Q: A tryptophan on one of the target's strands offers its broad ring to the binder. The target is a HicB family protein from Candidatus Vogelbacteria, possibly just one domain, and the binder is a 76-residue minibinder.

Target: MRKARKYTAVYRRSGRWIVAWLEEIPGVNTQGRTITEARENLADALKMVLRYGRNRSESTGRVKKEPFFFPVTE

Starting binder: SIQELKEELKAKLSAMLKEVEALNPKSAEERELKRKLIAQLKNLIEFISDVDDVDEIVAGFESAVLQYEIVIKPIQ

Folding the sequences together gives this model.
Amino acid sequence: MRKARKYTAVYRRSGRWIVAWLEEIPGVNTQGRTITEARENLADALKMVLRYGRNRSESTGRVKKEPFFFPVTE
Amino acid sequence: SIQELKEELKAKLSAMLKEVEALNPKSAEERELKRKLIAQLKNLIEFISDVDDVDEIVAGFESAVLQYEIVIKPIQ
Repeated sequence: MRKARKYTAVYRRSGRWIVAWLEEIPGVNTQGRTITEARENLADALKMVLRYGRNRSESTGRVKKEPFFFPVTE
Repeated sequence: SIQELKEELKAKLSAMLKEVEALNPKSAEERELKRKLIAQLKNLIEFISDVDDVDEIVAGFESAVLQYEIVIKPIQ
């Protein structure tokens, strides 16, 4: 059986379009003329993004990671 | 203005689309990535032409840029 990771899709009507994105990854955003099209486009966008993350983390190339602290002002 | 934003973003998307269309994928997986990205870019150009919500337009554009970077990197 495939291992599935849960995501939350959000759909909103914008005129003749449905806009869709993932709550967990807001940078995964797409549009469709129907909810079915938007859902399909959202899945395609997510697959691309997950592939990118997988490729980066599985690369044997050099990476440097460091803590990065950012002051939060009132 | 929103019209100036739309023109700028559509021009950038059209340039990206031409670059992606010119890619030479070397595997079935890369061909599928290319095909899906082309569809997403064309879809977004049409969406931007149709709607006036700046936040939706910008979010869609930023997502398309991310997807573009993912596809162009492995196929270049």

Where do they meet?

A: Binder helix 2 lies against that tryptophan, W17, while helix 3 runs from the target's strands to its helical M48, V49 and Y52. Every structure and effect here comes from computational prediction, not measurement. Each variant is compared with the parent, the best design so far. Mutated residues are the binder's, and the partners they touch are the target's.

Q: L44 in helix 2 grazes Q31. E56 in helix 3 forms a salt bridge with R12, hydrogen-bonds to S14 and packs against R12 and V19. How does L44M/E56V affect recognition?

A: Predicted recognition suffers badly. M44 still only grazes Q31, and V56 keeps just V19. Losing the carboxylate's two polar links is the likely cost, despite a new salt bridge from binder E69 to target R56.

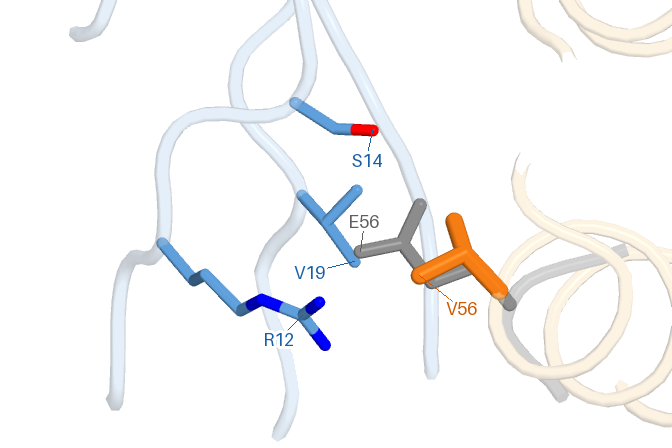
E56V beside target R12, S14 and V19, with the old side chain gray, the new one orange and the target's residues blue. Here and below, any dashes link polar atoms that lie close in one sampled model; the text goes by what most predictions agree on, which may be fewer bonds.

Q: In helix 2, F47 packs against W17, V19 and Q31, while D50 pairs with R16 and R33 and both hydrogen-bonds to and leans on W17. Does F47S/D50G/E56F lose affinity?

A: Yes, predicted affinity falls sharply. No reliable arrangement of the complex emerges, so new contacts cannot be read. Removing an aromatic ring and two acids probably strips too much from this arginine-flanked patch.

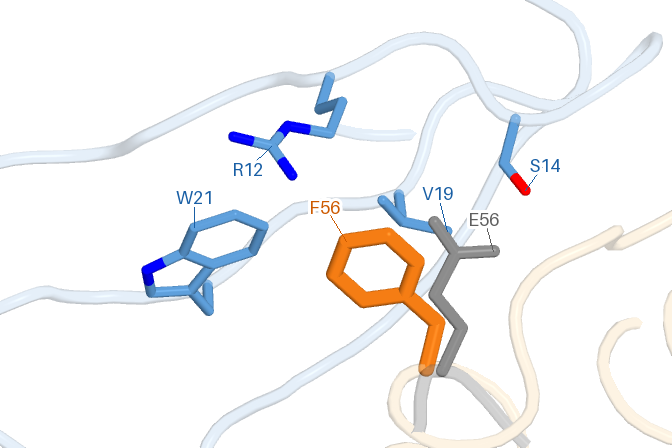
E56F with target R12, S14, V19 and W21.

Q: L37 in helix 2 brushes M48. Is L37Y/F47I/E56H, which also replaces the ring on W17 and the acid at R12, tighter or looser?

A: Looser, by prediction. Y37 adds little, I47 misses V19, and H56 trades R12 and S14 for a hydrogen bond to Q31. Those losses plausibly outweigh gains elsewhere, such as binder D53 bonding to S14.

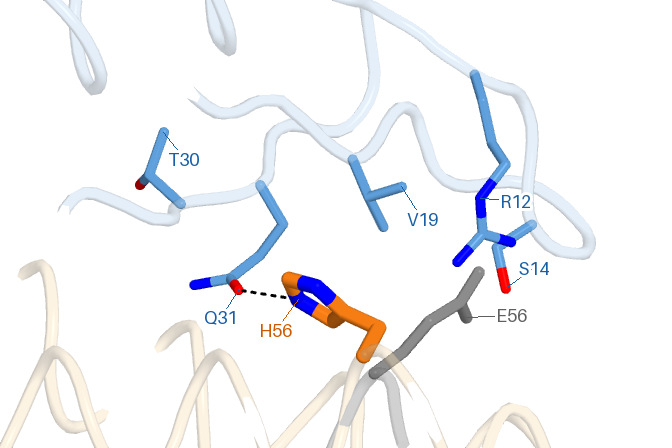
E56H with target R12, S14, V19 and Q31.

Q: In helix 2, L33 lightly touches M48 and R51, and N43 rests on W17 and bonds to the backbone of Q31. Does L33I/N43Q/E56Q strengthen or weaken the complex?

A: It is predicted to weaken it. I33 packs against M48 and Y52, and Q43 bonds to E37 and N41, but binder Q40 loses its bond to T30. Q56 keeps only V19 despite being glutamate's size, which suggests that charge matters there.

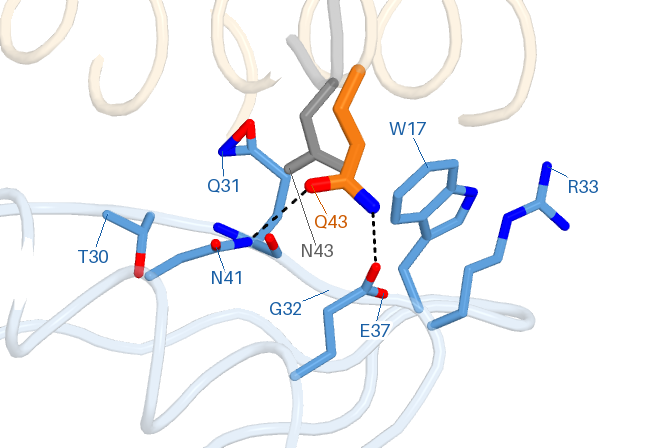
N43Q with target W17, Q31, E37 and N41.

Q: Loop residue V51 skims S14 and W17, and A59 in helix 3 skims N29. Would N43S/V51I/A59R, which also shortens the side chain against W17, compromise the hold?

A: Yes, severely in the model. S43 bonds to Q31 but leaves W17, and I51 changes little. R59 brings a positive charge close to R12, so repulsion is a plausible cause.

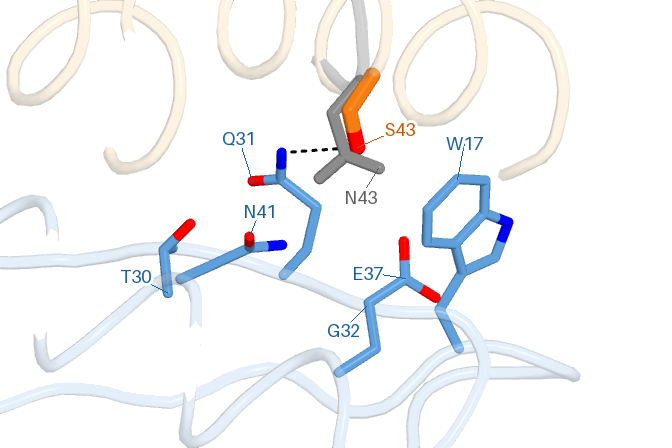
N43S with target W17, Q31 and N41.

Q: E46 in helix 2 lies on W17 and pairs with R33, K73 in helix 3 has no lasting partner, and L44 just reaches Q31. What does L44Y/E46L/K73Y do to recognition?

A: Modelled recognition suffers. Y44 bonds to the N29 backbone and packs against T30 and Q31, L46 keeps W17 but loses the salt bridge, and Y73 finds no partner. Binder N43 also slips off W17, so the bulky Y44 may be disturbing its neighbours.

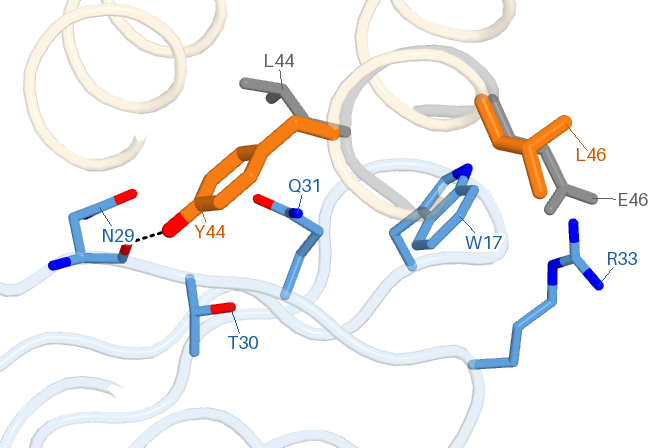
L44Y and E46L with target W17, N29, T30, Q31 and R33.

Q: K36 in helix 2 packs and pairs with target D44, close to the like-charged K47. With N43's bond to Q31 also at stake, does K36R/N43V lose affinity?

A: Yes, computed affinity drops. R36 keeps the salt bridge, and V43 packs against W17 and Q31 but has no polar group. Binder Q40 loses its bonds to T30 and the N41 backbone, which may explain the decline.

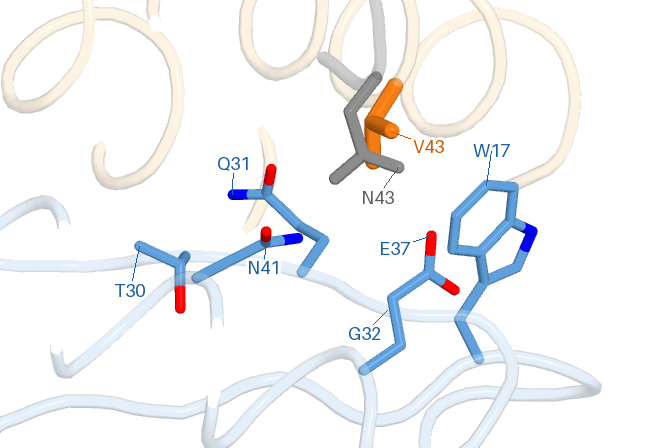
N43V with target W17, T30, Q31 and N41.

Q: F47I/D50R replaces two residues on W17, including the acid paired with R16 and R33. Tighter or looser?

A: Far looser in the prediction, with no dependable placement of the binder. I47 still allowed a defined complex earlier, so suspicion falls on R50, a positive charge facing two arginines.

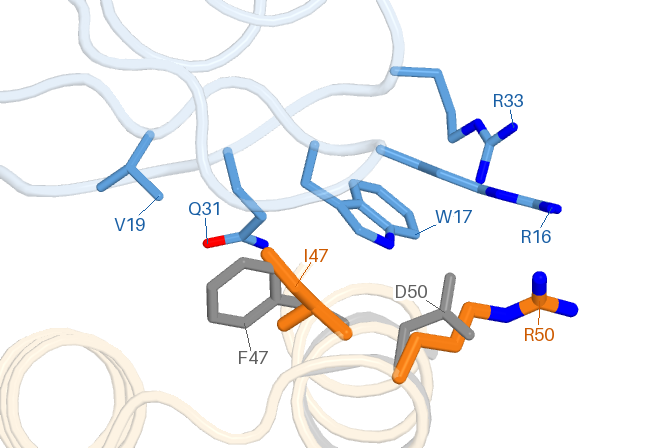
D50R and F47I with target R16, W17, V19, Q31 and R33.

Q: Q40 in helix 2 bonds to T30 and the N41 backbone, L33 skims M48 and R51, and K73 is unengaged. Does L33Y/Q40L/K73Y strengthen or weaken the complex?

A: The modelled complex weakens. Y33 spreads across K47, M48, R51 and Y52, while Y73 again stays free. L40 merely brushes T30, and the extra packing apparently cannot repay its lost hydrogen bonds.

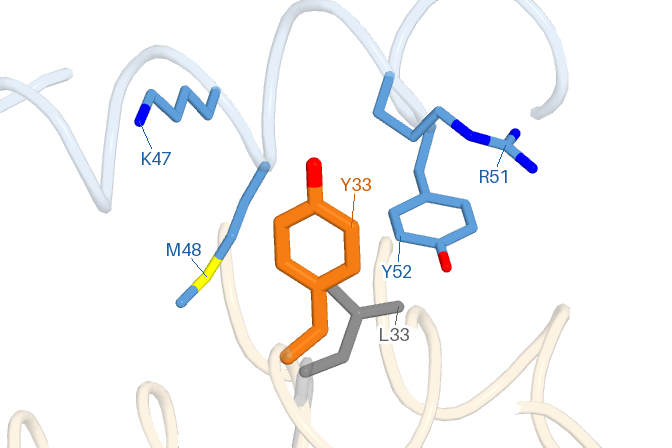
L33Y with target K47, M48, R51 and Y52.

Q: G60 in helix 3 sits just within reach of N29 and Q31, and L44 of Q31. Would L44Q/G60N compromise the hold?

A: Yes, the expected loss is large. Q44 bonds to Q31 and N60 to the T30 backbone, while binder L66 comes off V49. The contacts hardly explain so large a drop, though the space may be too tight for these two amides.

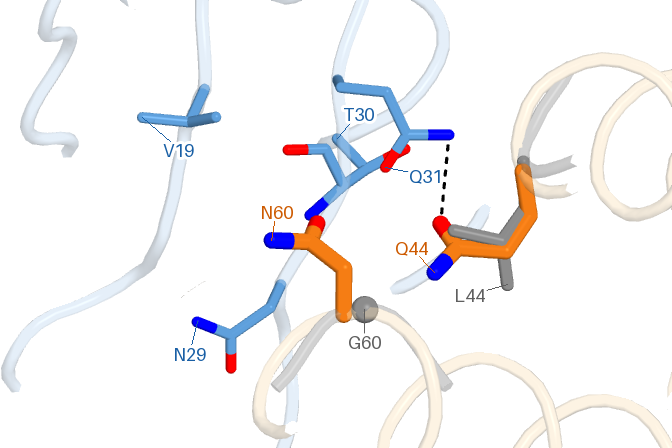
G60N and L44Q with target N29, T30 and Q31.

Q: L44Q/E56W changes that same leucine and the acid bound to R12 and S14. How does recognition respond?

A: It is predicted to suffer. Q44 again bonds to Q31, and W56 packs against V19, W21 and N29. Even this broad ring seems a poor substitute for the charge pair.

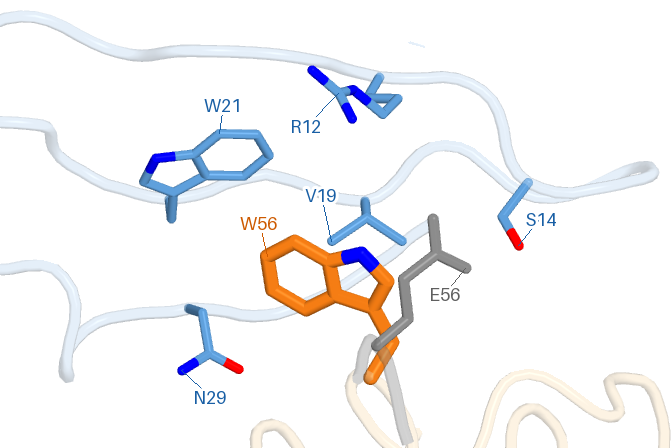
E56W with target R12, S14, V19, W21 and N29.

Q: L66 in helix 3 packs against V49, and E46 contacts W17 and R33. Does E46I/L66F lose affinity?

A: Yes, according to the model. F66 adds Y52 to V49, while I46 keeps W17 but gives up R33. Both replacements of E46 lose that salt bridge, making it a possible cause, though neither tests it alone.

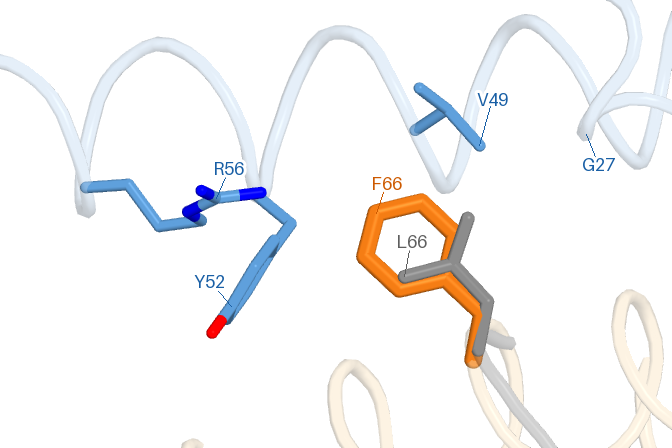
L66F with target G27, V49, Y52 and R56.

Q: P74 in helix 3 has no steady partner, L44 grazes Q31, and E56 engages R12, S14 and V19. Is L44A/E56D/P74Y tighter or looser?

A: Tighter, as predicted, so it becomes the parent. D56 gives up packing but keeps both polar links, Y74 packs against Y52, and A44 still grazes Q31. Binder V51 also settles onto W17, and the backbone of binder A59 bonds to N29. Smaller side chains may let the helices seat closer, but no single mutation can be credited.

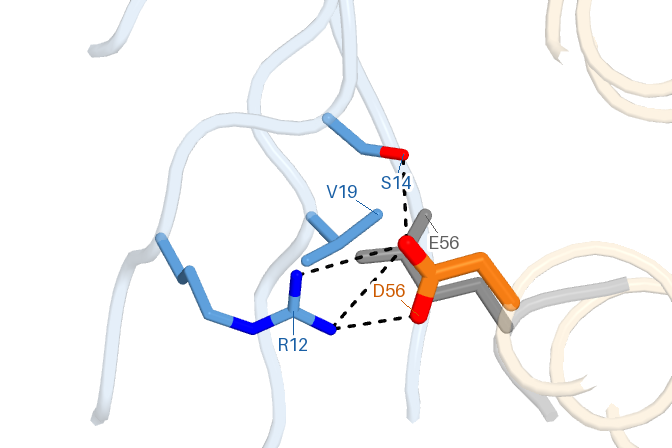
E56D with target R12, S14 and V19.

Q: In this parent, E29 in helix 2 bonds and packs to Y52, Q40 bonds to T30 and N41, and F47 covers W17, V19 and Q31. Does E29D/Q40E/F47M strengthen or weaken the complex?

A: It weakens it greatly in the prediction. The shorter D29 scarcely reaches Y52, and M47 misses V19. E40 bonds to T30 and Q31 but loses the N41 backbone, perhaps because a charged carboxylate cannot donate a hydrogen bond.

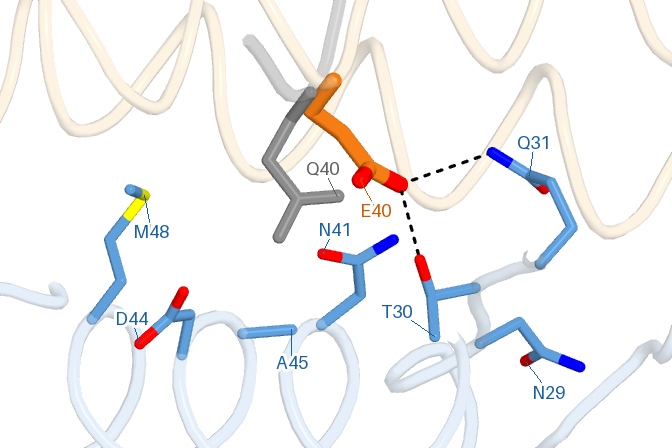
Q40E with target T30, Q31, N41 and D44.

Q: K36 pairs with target D44, while in the loop V51 packs against W17 and D53 brushes S14. Would K36Y/V51M/D53K compromise the hold?

A: Yes, the computed hold is much poorer. Y36 packs against D44 and M48 without a salt bridge, M51 stays on W17, and K53 has no stable partner. Binder Q40 loses both hydrogen bonds, as it did alongside R36, hinting that bulk at 36 unsettles it.

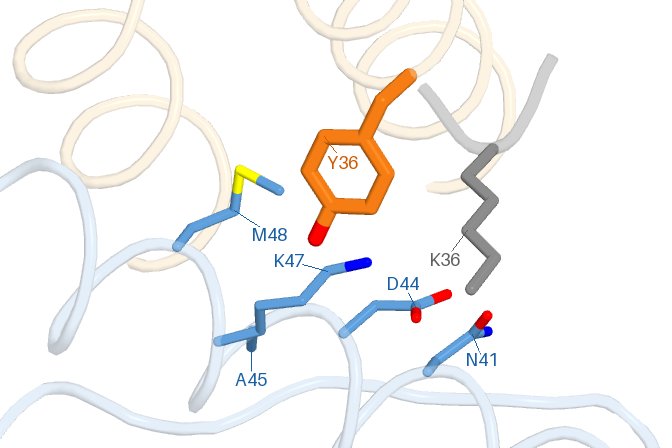
K36Y with target N41, D44, K47 and M48.

Q: G60 skims N29 and Q31, and L66 now only skims G27 and V49. What is the effect of G60S/L66R on recognition?

A: Predicted recognition improves, and both mutations are kept. S60 bonds to Q31, and R66 bonds to the P26 backbone while packing against V49. Binder N43 leaves W17 and shifts its bond to the Q31 side chain, and A59 swaps its bond to N29 for packing. Serine may fit where asparagine is too large, and arginine offers both a greasy stem and a polar tip, though their contributions cannot be separated.

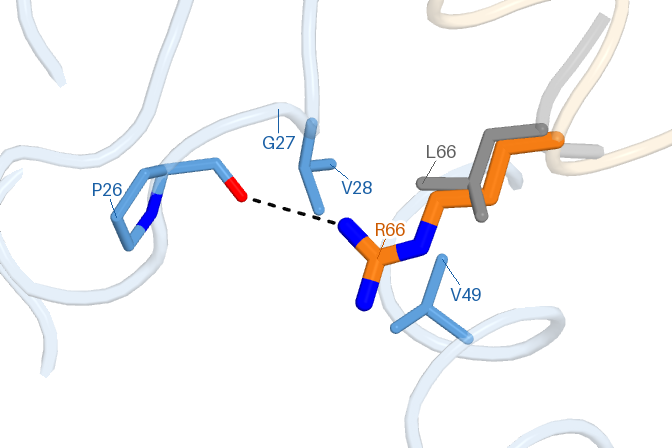
L66R with target P26, G27, V28 and V49.

Q: Which design is best overall?

A: The one carrying L44A/E56D/G60S/L66R/P74Y. It is predicted to bind far better than the start, with a confidently modelled interface.

Final binder: SIQELKEELKAKLSAMLKEVEALNPKSAEERELKRKLIAQLKNAIEFISDVDDVDDIVASFESAVRQYEIVIKYIQ

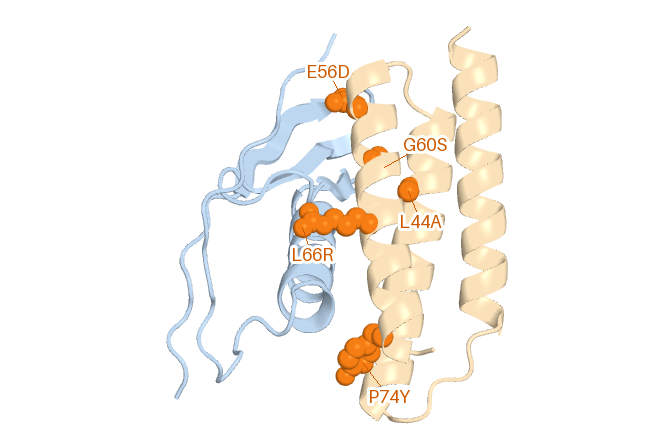
The whole final complex, with the target pale blue, the binder pale orange and side chains that differ from the start as orange spheres.

Q: What does this target want from a binder?

A: The predictions favor an aromatic F47 over target W17 and V19, supported by binder E46, D50 and V51 against W17, and an acid at 56 for target R12 and S14. They favor polar side chains at binder 40, 43, 60 and 63 to hydrogen-bond along target G27 to Q31, and lysine at 36 for target D44. Binder Q67, I70 and Y74 cover the patch of M48, V49 and Y52, with E29 also holding Y52 and R66 reaching the P26 backbone.

They disfavor positive charge at binder 50 or 59, near the target's arginines, as well as bulk at 44 and trading polar links at 36, 40 or 56 for more packing. Since the mutations all come in groups, these preferences remain inferences.